Q: What is the target?

A: It is a CBS domain-containing protein from Neobacillus cucumis, possibly just one domain of the full protein. The binder is a 67-residue minibinder.

Q: The target sequence is: MTTVQDIMSKDVKVCTLHEPVTAAAKIMRDINCGSVPVCEDKKVVGMITDRDIVLNCVADEKNCSSIHCHEIMTSEVITCSPETDAHECARMMSENQIRRIPVVQNGELVGMCAIGDLATVDIHINEAGDALSHISQSLQ

The starting binder is: SEELRELTRETARRVVRRYPGLSFDEKVAQAREELAAANARRAEPFNLEAEPQAIGRLYKLIRKLSQ

This is the structural model for those sequences.
């Protein structure tokens, strides 16, 4: 059984509650991702997506450098544990239409599992393909 | 859990109503203290350190209720 701990990235880029939204956007650009955890003392308190920034900052013509992460983040964050089975993590991505899931242990962020990480293990390609198909539908 | 979400909502509403003169950050700090106190009085307290999303919910709720 392959677990999330076996495949997760341990160097997780995050932003904090009182950082400007542009800090999250720069992380998205620098590591080529669409979502960034919002943390307080290693605890995931929210999540910011590129869609959140477009819909809640750019569309409202707000200055993203003057808006803090806590102002536009979602507080409902899908997470998993290091012990989560890799197949279950793929299912969670598919069902929630997400490509990155924070890995949390005892309330603390310990890693990040991305859809690409699932493709590097001996798991069924169909599960990864299904998650990408669902995500593509939601992005359109 | 839904029970923790309701406790969080009740706490946020109470703080905004009772402390209109506090700044946003002060209201959040007050609400975190009151959530912990209310939780501690439960027969089966939630492990708030394992539920950090309650903090994110307090931020969102207090901002919404203060508008």
């Amino acid at each position: 059984m392959t677990t999330v701990q076996d495949i997760m990235s341990k160097d997780v880029k995050v932003c904090t509650l009182h950082e400007p939204v542009t800090a999250a956007a720069k992380i998205m650009r620098d590591i080529n991702c669409g979502s960034v955890p919002v943390c307080e003392d290693k605890k995931v308190v929210g999540m910011i997506t590129d869609r959140d920034i477009v819909l809640n900052c750019v569309a409202d013509e707000k200055n993203c450098s003057s808006i803090h992460c806590h102002e536009i983040m979602t507080s409902e964050v899908i997470t998993c544990s290091p012990e989560t089975d890799a197949h279950e993590c793929a299912r969670m991505m598919s069902e929630n239409q997400i490509r990155r899931i924070p890995v949390v242990q005892n309330g603390e962020l310990v890693g990040m599992c991305a859809i690409g990480d699932l493709a590097t293990v001996d798991i069924h390609i169909n599960e990864a393909g299904d998650a990408l198909s669902h995500i593509s539908q939601s992005l359109q | 859990s839904e029970e923790l979400r309701e406790l969080t909502r009740e706490t946020a509403r109470r703080v905004v109503r009772r402390y209109p003169g506090l700044s946003f950050d002060e209201k959040v700090a007050q609400a975190r203290e009151e959530l912990a106190a209310a939780n501690a009085r439960r027969a089966e307290p939630f492990n708030l350190e394992a539920e950090p999303q309650a903090i994110g919910r307090l931020y969102k709720l207090i901002r919404k209720l203060s508008q």

Where on the target does it sit?

A: The site includes strand residues E40 and K43 through G46, helical residues H70 through I72, and loop residues such as L17, H18, M73, S75, E76, V77 and G107. It mixes hydrophobic side chains with charges and backbone groups available for hydrogen bonding. All the structures and effects on binding discussed here come from computed models of the complex and their scoring, not from measurement. Each design is compared with the working design, meaning the best so far.

Q: What does R63K do, in the binder's third helix?

A: It is predicted to be neutral, so the working design keeps R63. Arginine hydrogen-bonds to target H70, and both rests against target E71 and forms a salt bridge with it. Lysine retains only the salt bridge, while binder K60 gains a hydrogen bond to the E71 backbone. The gain may offset the losses.

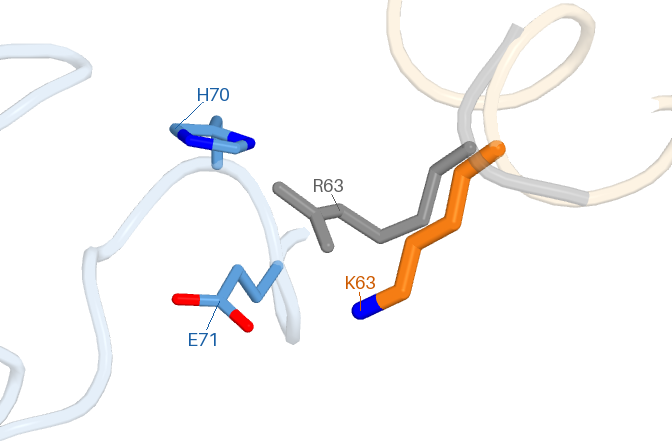
R63K beside target H70 and E71, with the old side chain in gray, the new one in orange and target residues in blue. These views use one predicted model apiece and draw its polar contacts as dashes; the text counts only contacts that most of the models share.

Q: And Q53W, earlier in that helix?

A: This design is inferior by the score. Glutamine lies against target V77 and hydrogen-bonds to its backbone, whereas tryptophan only grazes target V44 and S75. Binder R63 also loses its hydrogen bond to target H70. The large, rigid ring probably cannot settle where glutamine fits.

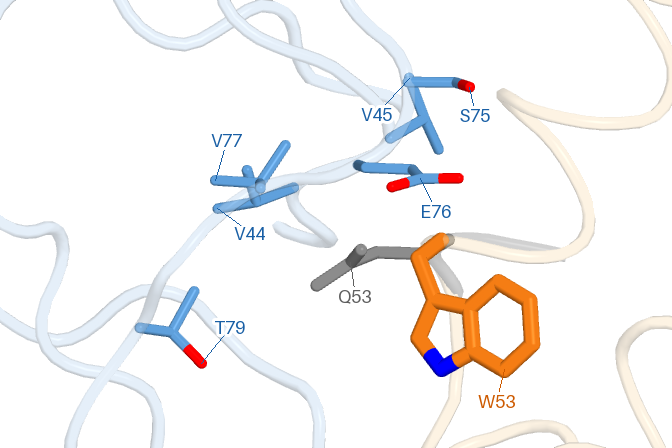
Q53W with target V44, V45, S75 and V77.

Q: How does I55Y fare, also in the third helix?

A: It is predicted to be strongly deleterious. Isoleucine makes a hydrophobic contact with V45 on a target strand, and with tyrosine the binder has no reliable placement. A longer aromatic side chain with a polar tip may not fit this spot.

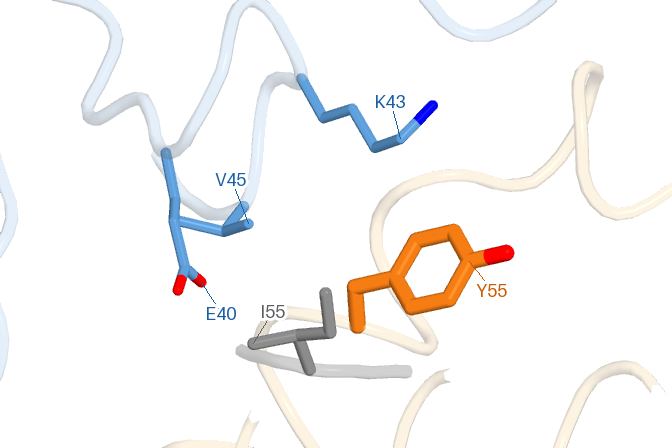
I55Y near target E40, K43 and V45.

Q: What about F24L, in the second helix?

A: By the score, it is far inferior. Phenylalanine rests on target H70, and the leucine version yields no trustworthy model of the complex. Both residues are hydrophobic, which suggests that the size or flat face of the ring matters against the histidine.

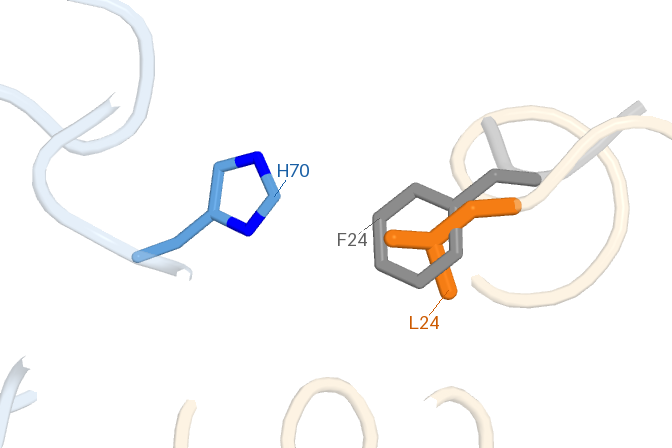
F24L beside target H70.

Q: What happens with L58I, in the third helix?

A: The replacement is predicted to be beneficial, and I58 enters the working design. Neither leucine nor isoleucine touches the target consistently here, so the contacts do not explain the gain. An effect on the binder's own packing is possible.

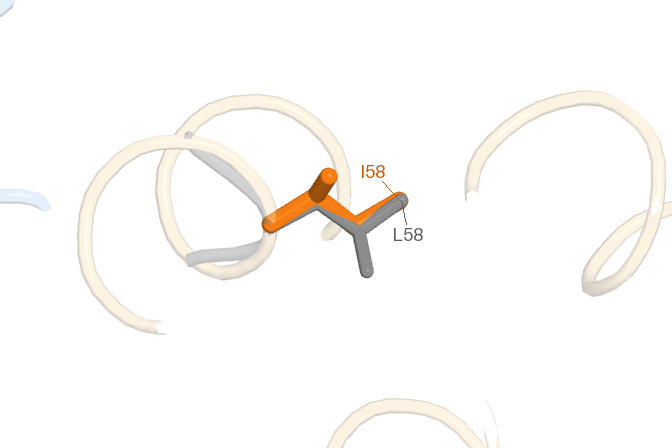
L58I, with no target residue close enough to be drawn.

Q: And its neighbor, with Y59F?

A: That design is inferior by the score. Tyrosine sits against target L17 and H70 and hydrogen-bonds to target H18. Phenylalanine touches all of these, but it lacks the hydroxyl and loses the hydrogen bond, which is the likely cost.

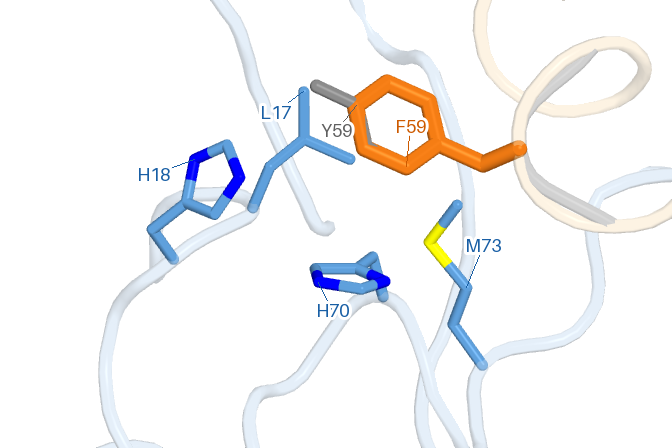
Y59F among target L17, H18, H70 and M73.

Q: What does P52V do, near the start of the third helix?

A: A strongly deleterious effect is predicted. Proline nestles against target K43, V44 and G107, while valine leaves the binding position uncertain. Proline's compact ring may suit this close approach, and its restricted backbone may help shape the start of the helix.

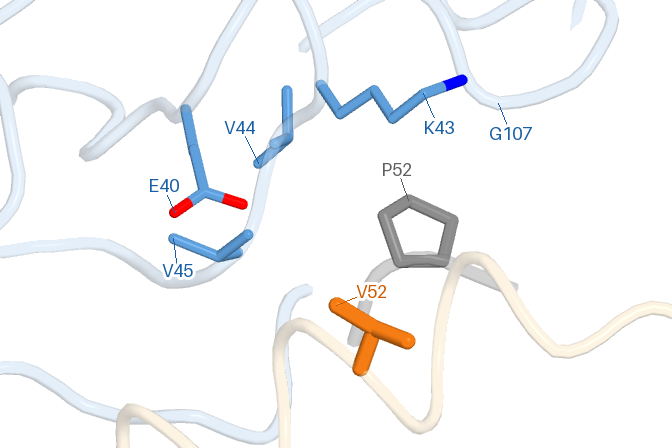
P52V laid onto the earlier design's pose, with target K43, V44 and G107.

Q: How about Y59H?

A: It is far inferior by the score. The binder no longer docks convincingly, so nothing dependable takes the place of tyrosine's contacts with target L17, H18 and H70. Histidine can hydrogen-bond, but it is shorter and more polar, and probably cannot both cover L17 and reach H18.

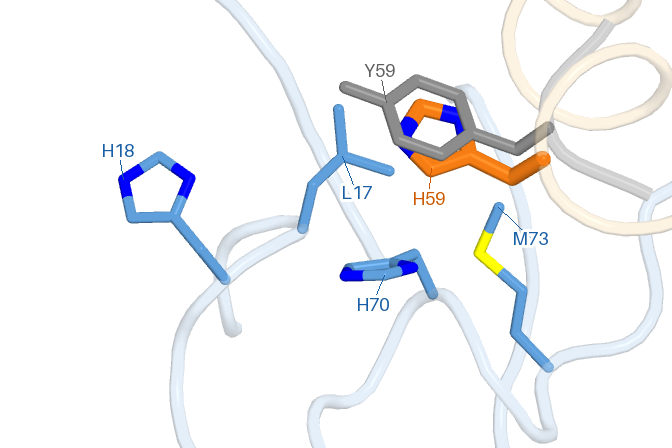
Y59H with target L17, H18 and H70.

Q: What about E49D, in the loop before the third helix?

A: The prediction is neutral, and E49 stays. In the working design, glutamate has a backbone hydrogen bond and a salt bridge with target K43. The shorter aspartate keeps only the backbone bond, so the charge pairing seems to add little.

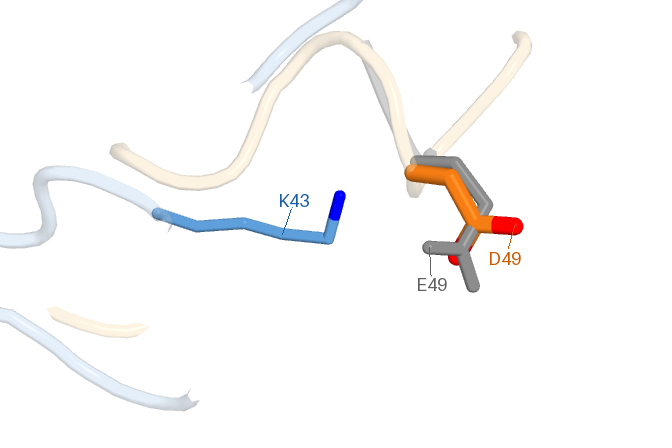
E49D beside target K43.

Q: How does Y59W compare?

A: It is predicted to be strongly deleterious. Tyrosine's fit against target L17, H18 and H70 gives way to a complex that cannot be modelled with confidence. Tryptophan is wider and carries its hydrogen-bond donor in a different place. Together with phenylalanine and histidine, it suggests that this spot favors a six-membered ring tipped with a hydroxyl.

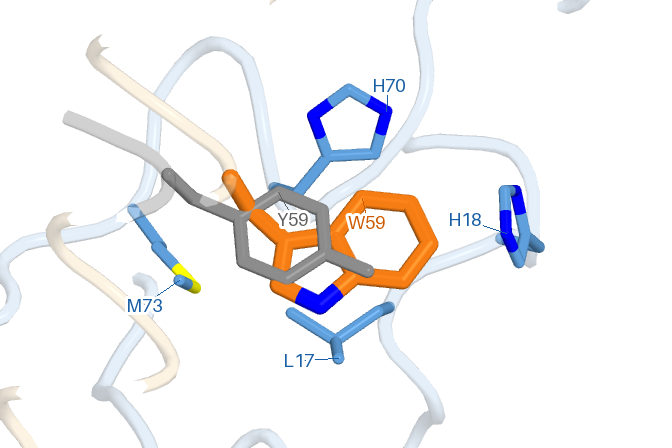
Y59W against target L17, H18 and H70.

Q: And E6A, in the first helix?

A: The two designs are about level by the score, so E6 remains. Neither glutamate nor alanine makes a lasting contact with the target, which is consistent with a position that has little role in the interface.

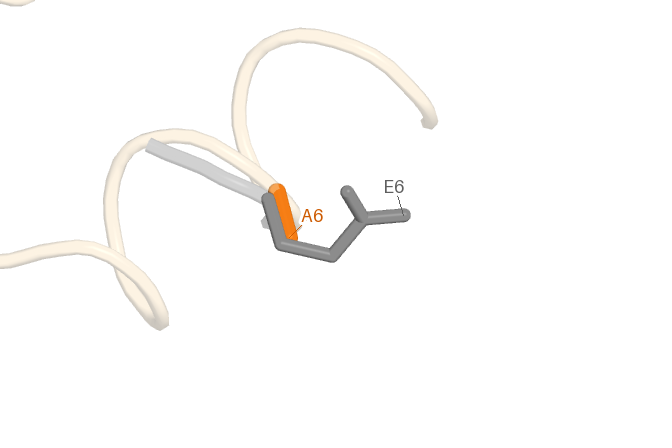
E6A, with no target residue near enough to show.

Q: What does R32H do, in the second helix?

A: This design is far inferior by the score. Arginine forms a salt bridge with target E40, and with histidine the model finds no dependable binding arrangement. Histidine is shorter and mostly uncharged at neutral pH, so it probably cannot sustain that pairing.

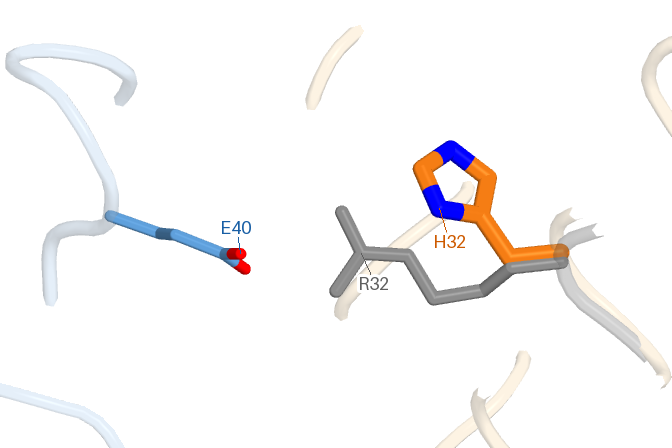
R32H near target E40.

Q: What about K60W, in the third helix?

A: It is predicted to be neutral, and K60 is kept. Lysine hydrogen-bonds to the backbone of target M73, whereas tryptophan merely brushes target S75. That hydrogen bond appears dispensable in this design, and the position seems to have room for a bulky residue.

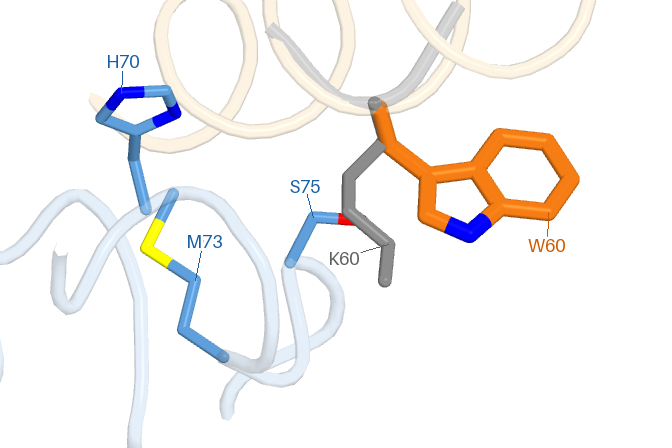
K60W with target H70, M73 and S75.

Q: How does Q53L fare?

A: It is superior by the score, and L53 joins I58 in the working design. Glutamine's hydrogen bond to the target V77 backbone disappears, but leucine still touches V77 and also lies against target V44 and V45. Covering these valines with a hydrophobic side chain apparently outweighs the lost bond. Given the tryptophan result, shape seems to matter as well as hydrophobicity.

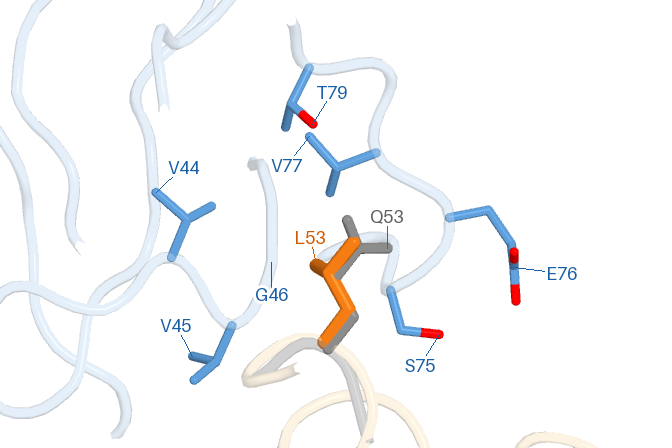
Q53L among target V44, V45 and V77.

Q: And D25P, in the second helix?

A: The replacement is predicted to be deleterious. Aspartate has only a glancing contact with target H18, and proline has no consistent one. So small a loss explains little. Proline may instead disturb the helix right beside binder F24.

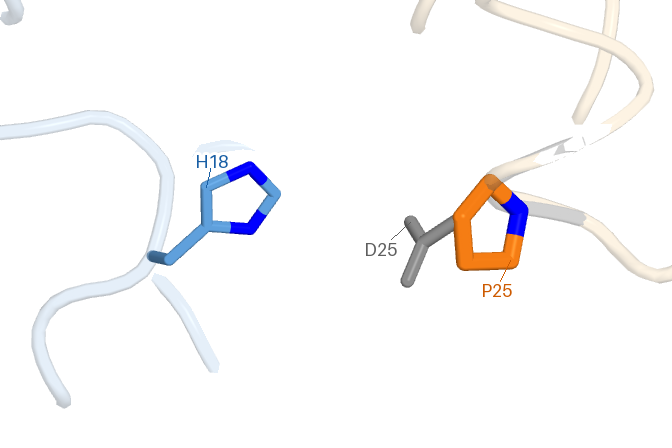
D25P near target H18.

Q: What happens with R32T?

A: By the score, it is far inferior. Arginine's salt bridge to target E40 is gone, and the binder's position becomes unreliable. Threonine is short and uncharged, so it offers neither the reach nor the charge that this glutamate seems to call for.

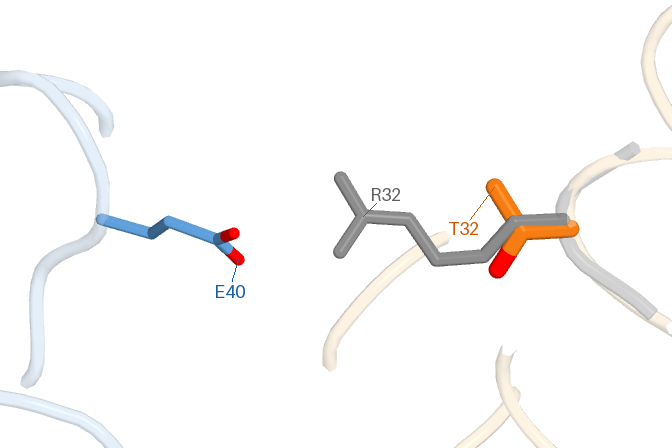
R32T with target E40.

Q: What about R63A?

A: It is predicted to be beneficial, so the working design takes A63. At this stage, arginine hydrogen-bonds to target H70 and leans on target E71, while alanine has no stable contact. However, binder K60 gains hydrogen bonds to the backbones of both H70 and E71. Removing the long side chain may let K60 settle there. That would fit R63K, where a slimmer but still long residue accompanies only the new bond to E71.

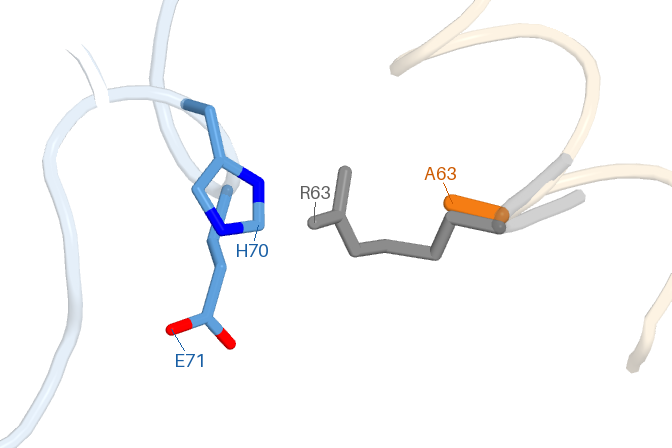
R63A beside target H70 and E71.

Q: And R32Q?

A: It is predicted to be strongly deleterious, and R32 stays. Arginine pairs with target E40, but glutamine makes no sustained contact with the target. It is polar and fairly long, yet uncharged. With histidine and threonine, this points to a need for a long, positively charged side chain.

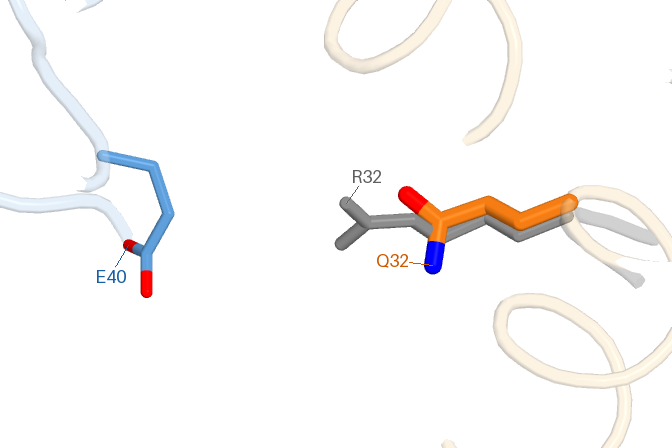
R32Q near target E40.

Q: Which design is best overall?

A: It is the one carrying Q53L, L58I and R63A. It is far superior to the start by the score, and its interface is predicted with confidence.

Its sequence is: SEELRELTRETARRVVRRYPGLSFDEKVAQAREELAAANARRAEPFNLEAEPLAIGRIYKLIAKLSQ

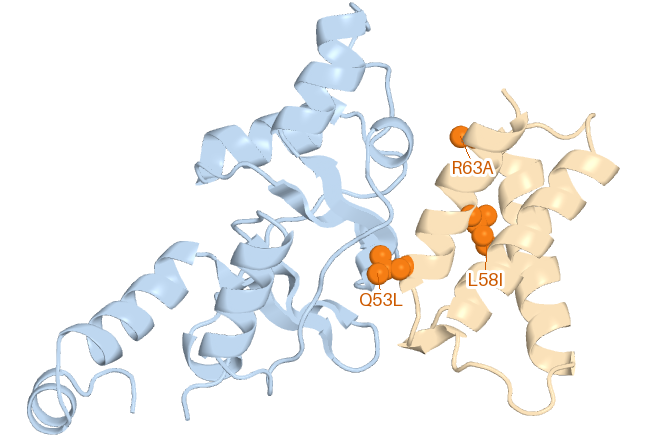
The whole final complex, with the target in pale blue, the binder in pale orange and the side chains that differ from the start as orange spheres.

Q: What does this target want from a binder?

A: The predictions favor compact hydrophobic residues against the target's strand and nearby loops: binder P52 at target K43, V44 and G107, L53 at V45 and V77, and I55 at V45. Around target H70 they favor the aromatic rings of binder F24 and Y59, with the tyrosine also covering target L17 and hydrogen-bonding to H18.

Among the charges, binder R32 paired with target E40 has the clearest support. Binder R5 and R57 form salt bridges with target E76 in both the starting and final models, but no replacement tests them. A small residue at binder position 63 is favored, apparently letting K60 reach the target backbone at H70, E71 and M73. Isoleucine is preferred to leucine at binder position 58 for reasons the contacts do not show, while positions 6 and 49 tolerate the replacements tried.

In the binder, the predictions argue against large aromatics at 53 and 55, proline at 25, leucine at 24, valine at 52, other aromatic rings in place of Y59, and shorter, uncharged residues in place of R32.